A tyrosine on a surface loop is the landmark of this site, which also spans a neighboring helix and several strands. The target is a pyridoxamine 5'-phosphate oxidase N-terminal domain-containing protein from Marinitoga, and the design is a 94-residue helical minibinder. All structures and effects on binding here are computed, not measured.

Target sequence: MDKKEVMKKLGKFLAETKTGVLGWVNKDGYPELRWMSPCLMPYNTDCTYAITLEDFPKVNDLKNNGKVQWLIQNKSLTEVINIYGKINIIEDALFKSEVLENLSSNLVAIWKLEDDAEFVVLETIIEEIVYYDTMKGIKERINFREE

Starting binder: NRKLFKILYMSASTEVRRQFIAKGGKKKLSIKDLKKVVKKAYKNAMKYAPEADPDDVIKLLGELLKKIFKDLGVEDFGKLSVDELIKLIKKILQ

Here is the predicted structure of the unmutated complex.
């Protein structure tokens, strides 16, 4: 399986389930996990995008340690993608607007109702993906790092 | 062109940040890094906005790189004028 094939599966999983789990390391060195609603952008391949409120504790944790994992799966939980990468926190209004256009309408409606809330974009630069198909017993590692 | 603007801005800014990560967070770009930024943005423009005039793409990318370099704190190439950036983009894309 190459990069194109796994990104196509990732897009399918996100369209189907609309959620993923973000994992990061907090200031005390413990792993943290959160349900998030990541998306892909049509012209920014090899990245995932999500939003969160600027004042949520995870934002400061991510500024300190940007190394993350995403766990994303199909609806039946028979195929799983683990994404290893590094997060950029983006506050730029133009970038935020474009990401919002690619999120589900329900999530966009929830976030738009907080007029004074400051949102940031979490841009994950993908470094490696591990793909699992539990029904076929397949495990594949796909390297995204430049050589 | 609003579509072309989005494609170039999103592509170029992300690629600059990707190069920062590759260099351990340092906010300096080599000429090799700049080539990656320019080629990625131009390739996306040709793929997703094939109707765009290549000269218009290059001009807009020069303007956007000036803004991106200022916003992200790029030192060396951030000092170039828009016209100097356009010339450099043309040279990279030869």
């Amino acid at each position: 399986m190459d990069k194109k094939e796994v990104m196509k599966k990732l897009g399918k999983f996100l369209a189907e389930t609309k959620t993923g789990v973000l994992g990061w390391v907090n200031k005390d060195g413990y792993p943290e996990l959160r349900w998030m609603s990541p998306c892909l952008m049509p012209y920014n391949t090899d990245c995932t995008y999500a939003i969160t409120l600027e004042d949520f504790p995870k934002v400061n944790d991510l500024k300190n340690n940007g190394k993350v994992q995403w766990l994303i799966q199909n609806k039946s939980l028979t195929e799983v993608i683990n994404i290893y990468g590094k997060i950029n926190i983006i506050e730029d209004a133009l970038f935020k607007s474009e990401v919002l256009e690619n999120l589900s309408s329900n999530l966009v409606a929830i976030w738009k109702l907080e007029d004074d809330a400051e949102f940031v974009v979490l841009e994950t630069i993908i470094e490696e993906i591990v793909y699992y198909d539990t029904m076929k017993g397949i495990k594949e590692r796909i390297n995204f790092r430049e050589e | 062109n609003r579509k072309l603007f989005k494609i170039l801005y999103m592509s170029a800014s992300t690629e600059v940040r990707r190069q920062f990560i590759a260099k351990g967070g340092k906010k300096k770009l080599s000429i090799k890094d700049l080539k990656k930024v320019v080629k990625k943005a131009y390739k996306n423009a040709m793929k997703y906005a094939p109707e765009a005039d290549p000269d218009d793409v290059i001009k807009l990318l020069g303007e956007l790189l000036k803004k991106i370099f200022k916003d992200l704190g790029v030192e060396d190439f951030g000092k170039l004028s828009v016209d100097e950036l356009i010339k450099l983009i043309k040279k990279i894309l030869q």

Every mutation is in the binder. Each mutant is built from, and compared with, the parent sequence, meaning the best design so far.

## Mutant 1

Q: What does Arg17Ser do in the binder's first helix?

A: Predicted affinity falls sharply. Arginine lies against target Asn88 and Ile90 and forms a salt bridge with target Glu123, whereas serine only hydrogen-bonds to Asn88. Binder Thr14 also loses its bond to target Tyr49. The position probably needs both reach and positive charge.

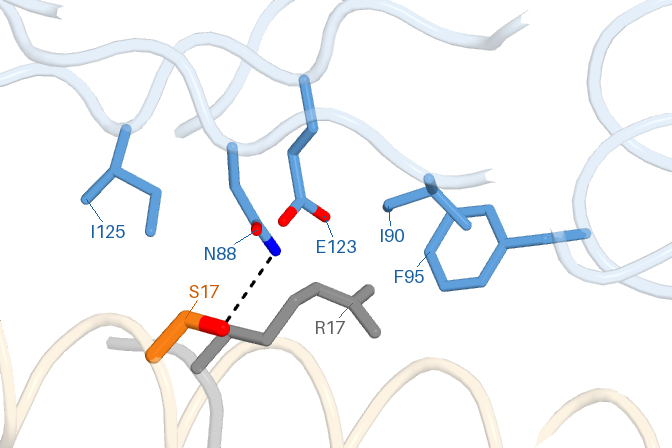
Arg17Ser near target Asn88, Ile90 and Glu123, with the old side chain gray, the new one orange and target residues blue. Dashes in these pictures mark polar contacts in a single prediction; the text goes by what most predictions agree on, which may be fewer bonds.

## Mutant 2

Q: How does Ile21Glu, one turn along, fare?

A: The calculation disfavors it. Isoleucine rests on target Lys86 and Ile125. Glutamate gains a salt bridge with Lys86 but leaves Ile125, suggesting that an exposed ion pair cannot replace the nonpolar contact.

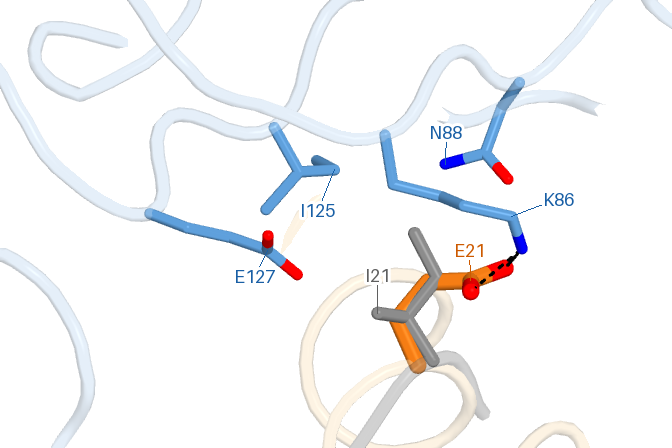
Ile21Glu beside target Lys86 and Ile125.

## Mutant 3

Q: What follows from Thr14Ser in the first helix?

A: The predicted effect is negative. Threonine hydrogen-bonds to target Asn44, Tyr49 and Glu123 and nestles against Asn44 and Glu123. Serine keeps only the bonds to Tyr49 and Glu123, although binder Arg18 gains one to the backbone of target Asp46. Threonine's methyl group may fill space and orient the hydroxyl.

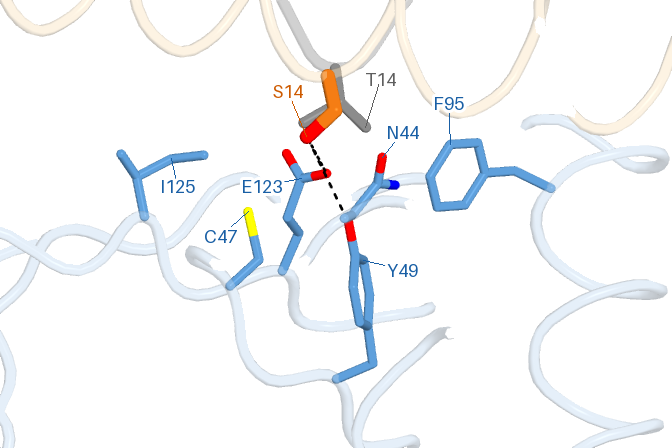
Thr14Ser among target Asn44, Tyr49 and Glu123.

## Mutant 4

Q: What happens with Tyr9Phe, also in the first helix?

A: Predicted affinity rises, and this mutant becomes the parent sequence. Tyrosine hydrogen-bonds to target Asp92 and touches it and Leu94. Phenylalanine instead lies against target Leu94 and Phe95, while binder Lys6 settles against target Glu98. A purely nonpolar ring seems to suit this hydrophobic patch better.

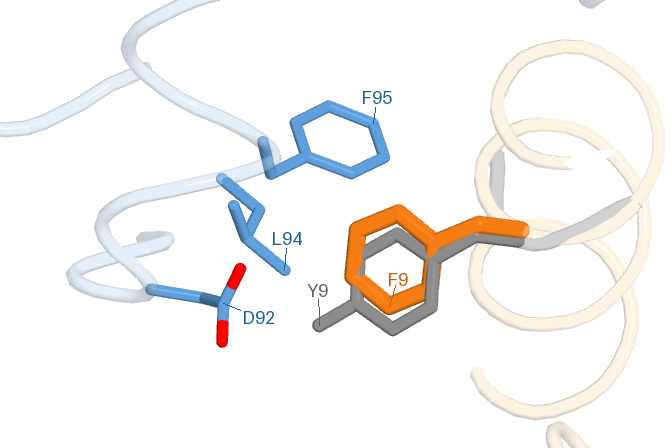
Tyr9Phe near target Asp92, Leu94 and Phe95.

## Mutant 5

Q: What is the effect of Ala22Arg + Lys67Tyr, in the first and third helices?

A: Predicted affinity hardly moves, so the parent sequence stays. Arg22 grazes target Glu146 and Glu147, where alanine had no lasting contact. Tyr67 trades lysine's salt bridge with target Asp92 for a hydrogen bond and packing against Asp92 and Leu94. Binder Phe5 loses Leu94, while other first-helix residues gain contacts, so the changes may cancel.

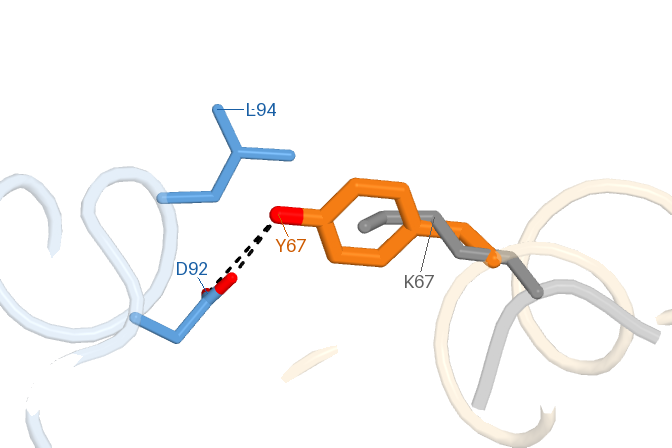
Lys67Tyr beside target Asp92 and Leu94.

## Mutant 6

Q: How is Ile21Met judged?

A: It is disfavored by the calculation. Methionine keeps target Lys86 and Ile125 and adds Asn88. Despite some gains elsewhere, binder Met10 and Thr14 lose their bonds to target Asn44. A longer side chain may shift how the helix sits.

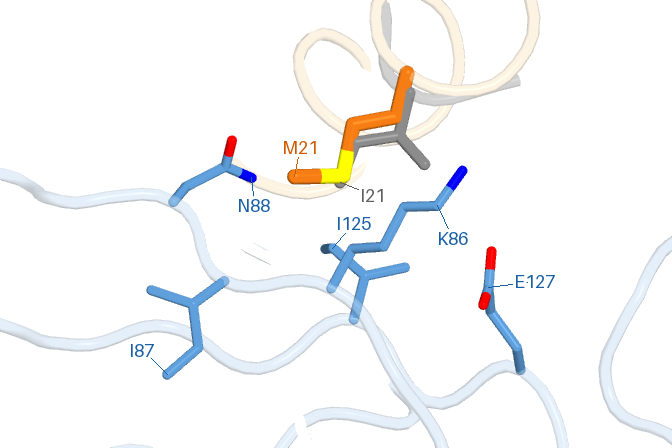
Ile21Met near target Lys86, Asn88 and Ile125.

## Mutant 7

Q: What does Met10Glu do in the first helix?

A: The predicted effect is strongly negative. Methionine sits among target Tyr43, Phe95 and Glu98. Glutamate keeps these neighbors, adds target Met41 and hydrogen-bonds to Tyr43, but puts its negative charge near Glu98. Binder Thr14 loses target Asn44, and binder Lys40 loses target Thr45. Repulsion and partial burial of a charge are likely costs.

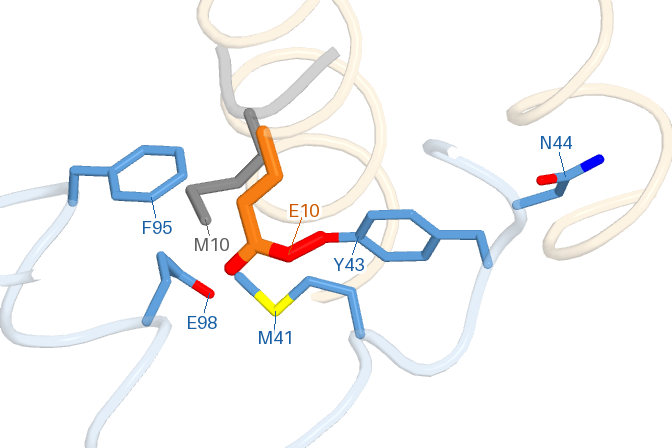
Met10Glu among target Met41, Tyr43, Phe95 and Glu98.

## Mutant 8

Q: How does Thr14Arg + Tyr48Arg, in the first and second helices, compare?

A: Predicted affinity drops steeply. In the parent sequence, Thr14 bonds to target Asn44, Tyr49 and Glu123, while Tyr48 leans on target Tyr43 and bonds to the backbone of target Pro42. The mutant cannot be placed reliably, so its contacts are unknown. Crowding at position 14 is plausible, but neither mutation is isolated.

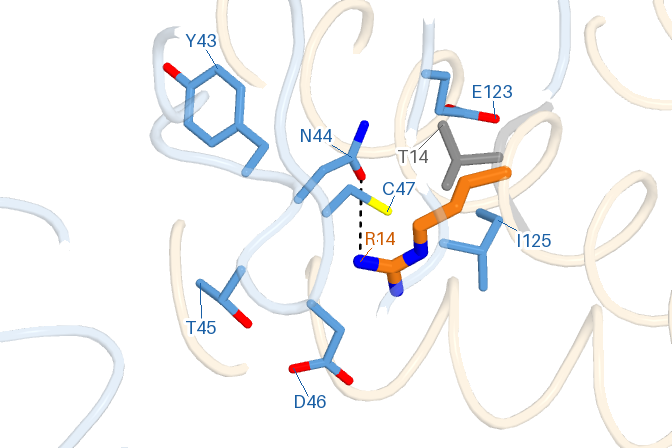
Thr14Arg near target Asn44 and Glu123.

## Mutant 9

Q: What comes of Ser11Thr + Tyr48Phe, in the same two helices?

A: The calculation favors the pair, and both join the parent sequence. Ser11 makes a backbone hydrogen bond with target Asn44, whereas Thr11 only brushes target Tyr43 and Asn44. Phe48 stays on Tyr43 without tyrosine's bond to target Pro42. These contacts do not explain the gain, and neither mutation can be credited alone.

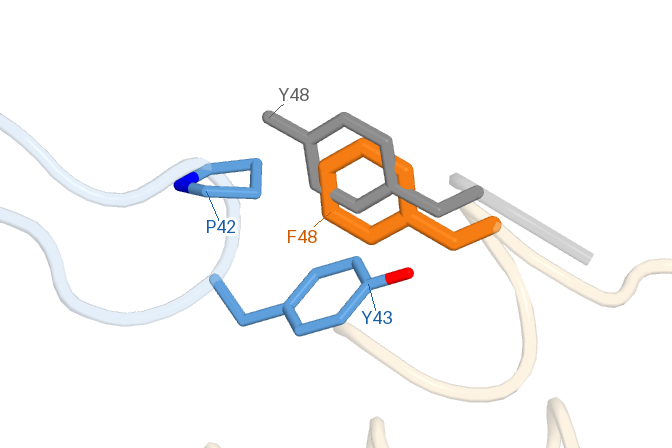
Tyr48Phe beside target Pro42 and Tyr43.

## Mutant 10

Q: What does Lys40Tyr do in the second helix?

A: It is heavily disfavored by the calculation. Lysine hydrogen-bonds to target Thr45, while tyrosine bonds to the backbone of target Tyr43 and Thr45. Binder Thr11 and Phe48 gain packing, but the binder's own Asn44 loses its bond to the Tyr43 backbone. Losing that bond or the positive charge may matter.

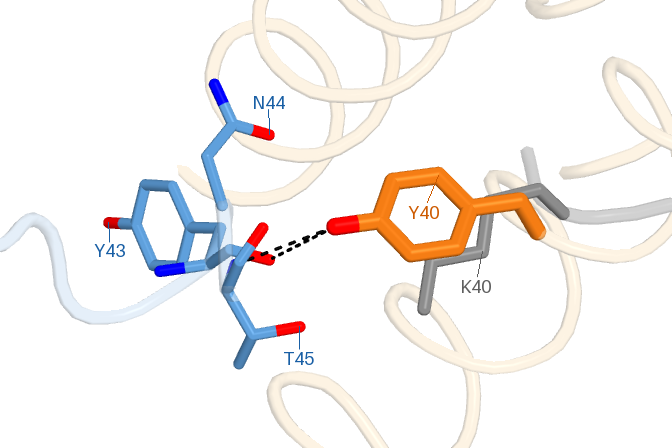
Lys40Tyr near target Tyr43, Asn44 and Thr45.

## Mutant 11

Q: And Phe48Leu?

A: Predicted affinity falls. Both side chains touch target Tyr43, so the contacts alone give no reason. A flat aromatic ring may cover the tyrosine better than leucine can.

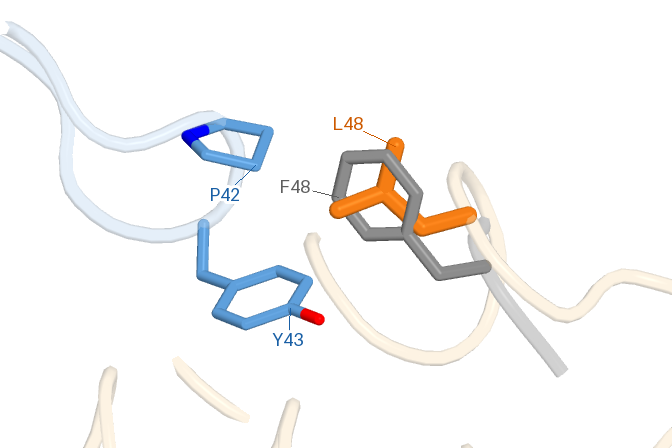
Phe48Leu beside target Pro42 and Tyr43.

## Mutant 12

Q: What about Leu64Ala + Asp76Asn, in the third helix and a loop?

A: The predicted effect is about neutral, and neither is kept. Neither position has a lasting target contact before or after, which probably explains the indifference. Binder Lys67 gains a salt bridge with target Asp92 without evident benefit.

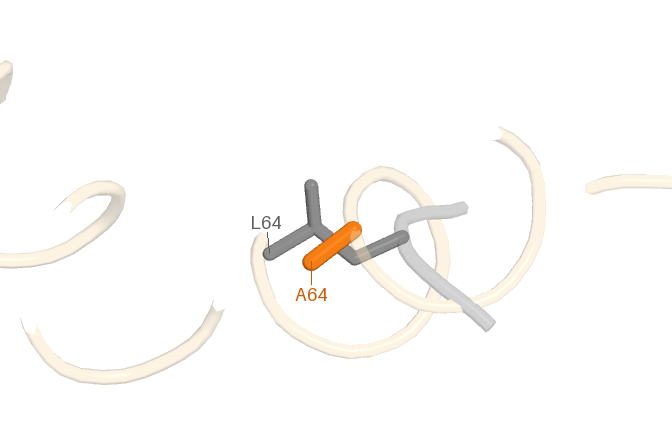
Leu64Ala, with no target residue close enough to be drawn.

## Mutant 13

Q: How does Ile21Phe + Phe48Arg fare?

A: Predicted affinity falls a long way. Phe21 adds target Ile87 and Asn88 to isoleucine's partners, Lys86 and Ile125. Arg48 still touches target Tyr43 and gains a bond to the Pro42 backbone. The added contacts do not account for the decline, which could stem from bulk at 21, the lost ring at 48, or both.

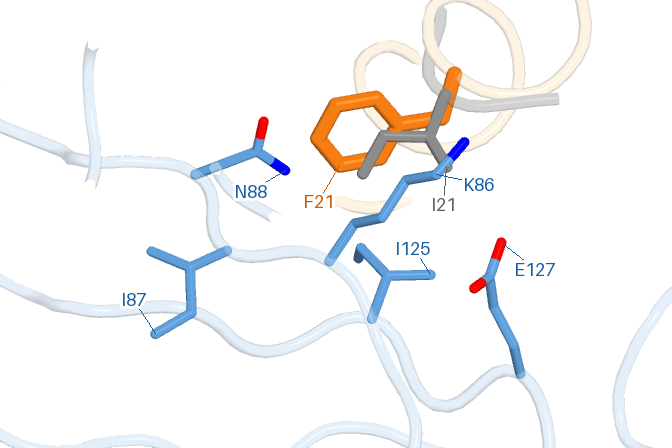
Ile21Phe near target Lys86, Ile87, Asn88 and Ile125.

## Mutant 14

Q: What is the result of Phe5Tyr + Thr11Lys, both in the first helix?

A: The calculation strongly disfavors it. Tyr5 only skims target Leu94, on which phenylalanine rests. Lys11 grazes target Asn44 but lacks threonine's light touch on Tyr43. Binder Met10 also loses target Tyr43, although binder Lys3 reaches it and binder Lys40 pairs with target Glu146. Weaker nonpolar packing may be responsible, through either mutation or both.

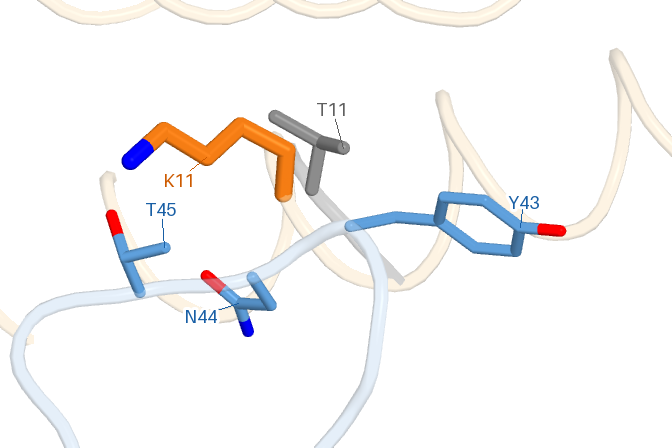
Thr11Lys near target Tyr43 and Asn44.

## Mutant 15

Q: What does Lys40Glu do?

A: The predicted effect is negative. Lysine's bond to target Thr45 disappears, and glutamate finds no lasting partner. As with tyrosine here, binder Asn44 loses the target Tyr43 backbone, though it now bonds to that of target Asn44. Lysine may help hold the second helix against this loop.

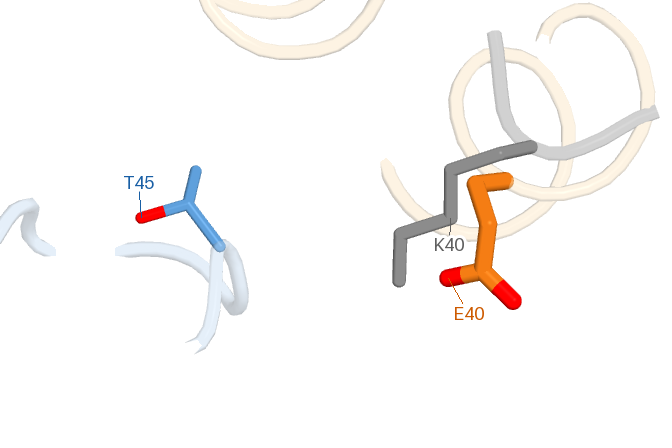
Lys40Glu near target Thr45.

## What this target asks of a binder

The best design carries Tyr9Phe + Ser11Thr + Tyr48Phe. It is favored over the start by the calculation, and its interface is modelled with confidence.

Final binder: NRKLFKILFMTASTEVRRQFIAKGGKKKLSIKDLKKVVKKAYKNAMKFAPEADPDDVIKLLGELLKKIFKDLGVEDFGKLSVDELIKLIKKILQ

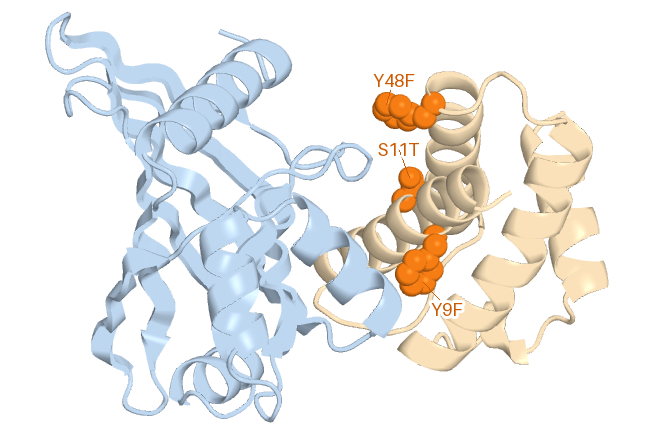
The whole final complex, with the target pale blue, the binder pale orange and side chains that differ from the start as orange spheres.

The first helix carries most of the interface. The predictions favor nonpolar side chains at one end: Phe9 against target Leu94 and Phe95, Met10 between target Tyr43 and Phe95, and probably Phe5 on target Leu94. Further along, they favor Thr14 for its bonds to target Asn44, Tyr49 and Glu123, a long, positive Arg17 for target Glu123, and a compact, branched Ile21 on target Lys86 and Ile125.

On the second helix, they favor Lys40 at target Thr45 and an aromatic ring at 48 against target Tyr43. Phe48 and Thr11 are favored as a pair.

The predictions argue against glutamate at binder positions 10, 21 or 40, serine at 14 or 17, methionine at 21, tyrosine at 40 and leucine at 48. New hydrogen bonds and salt bridges tend not to help when they displace nonpolar packing or loosen the hold on the target's Tyr43 to Thr45 loop.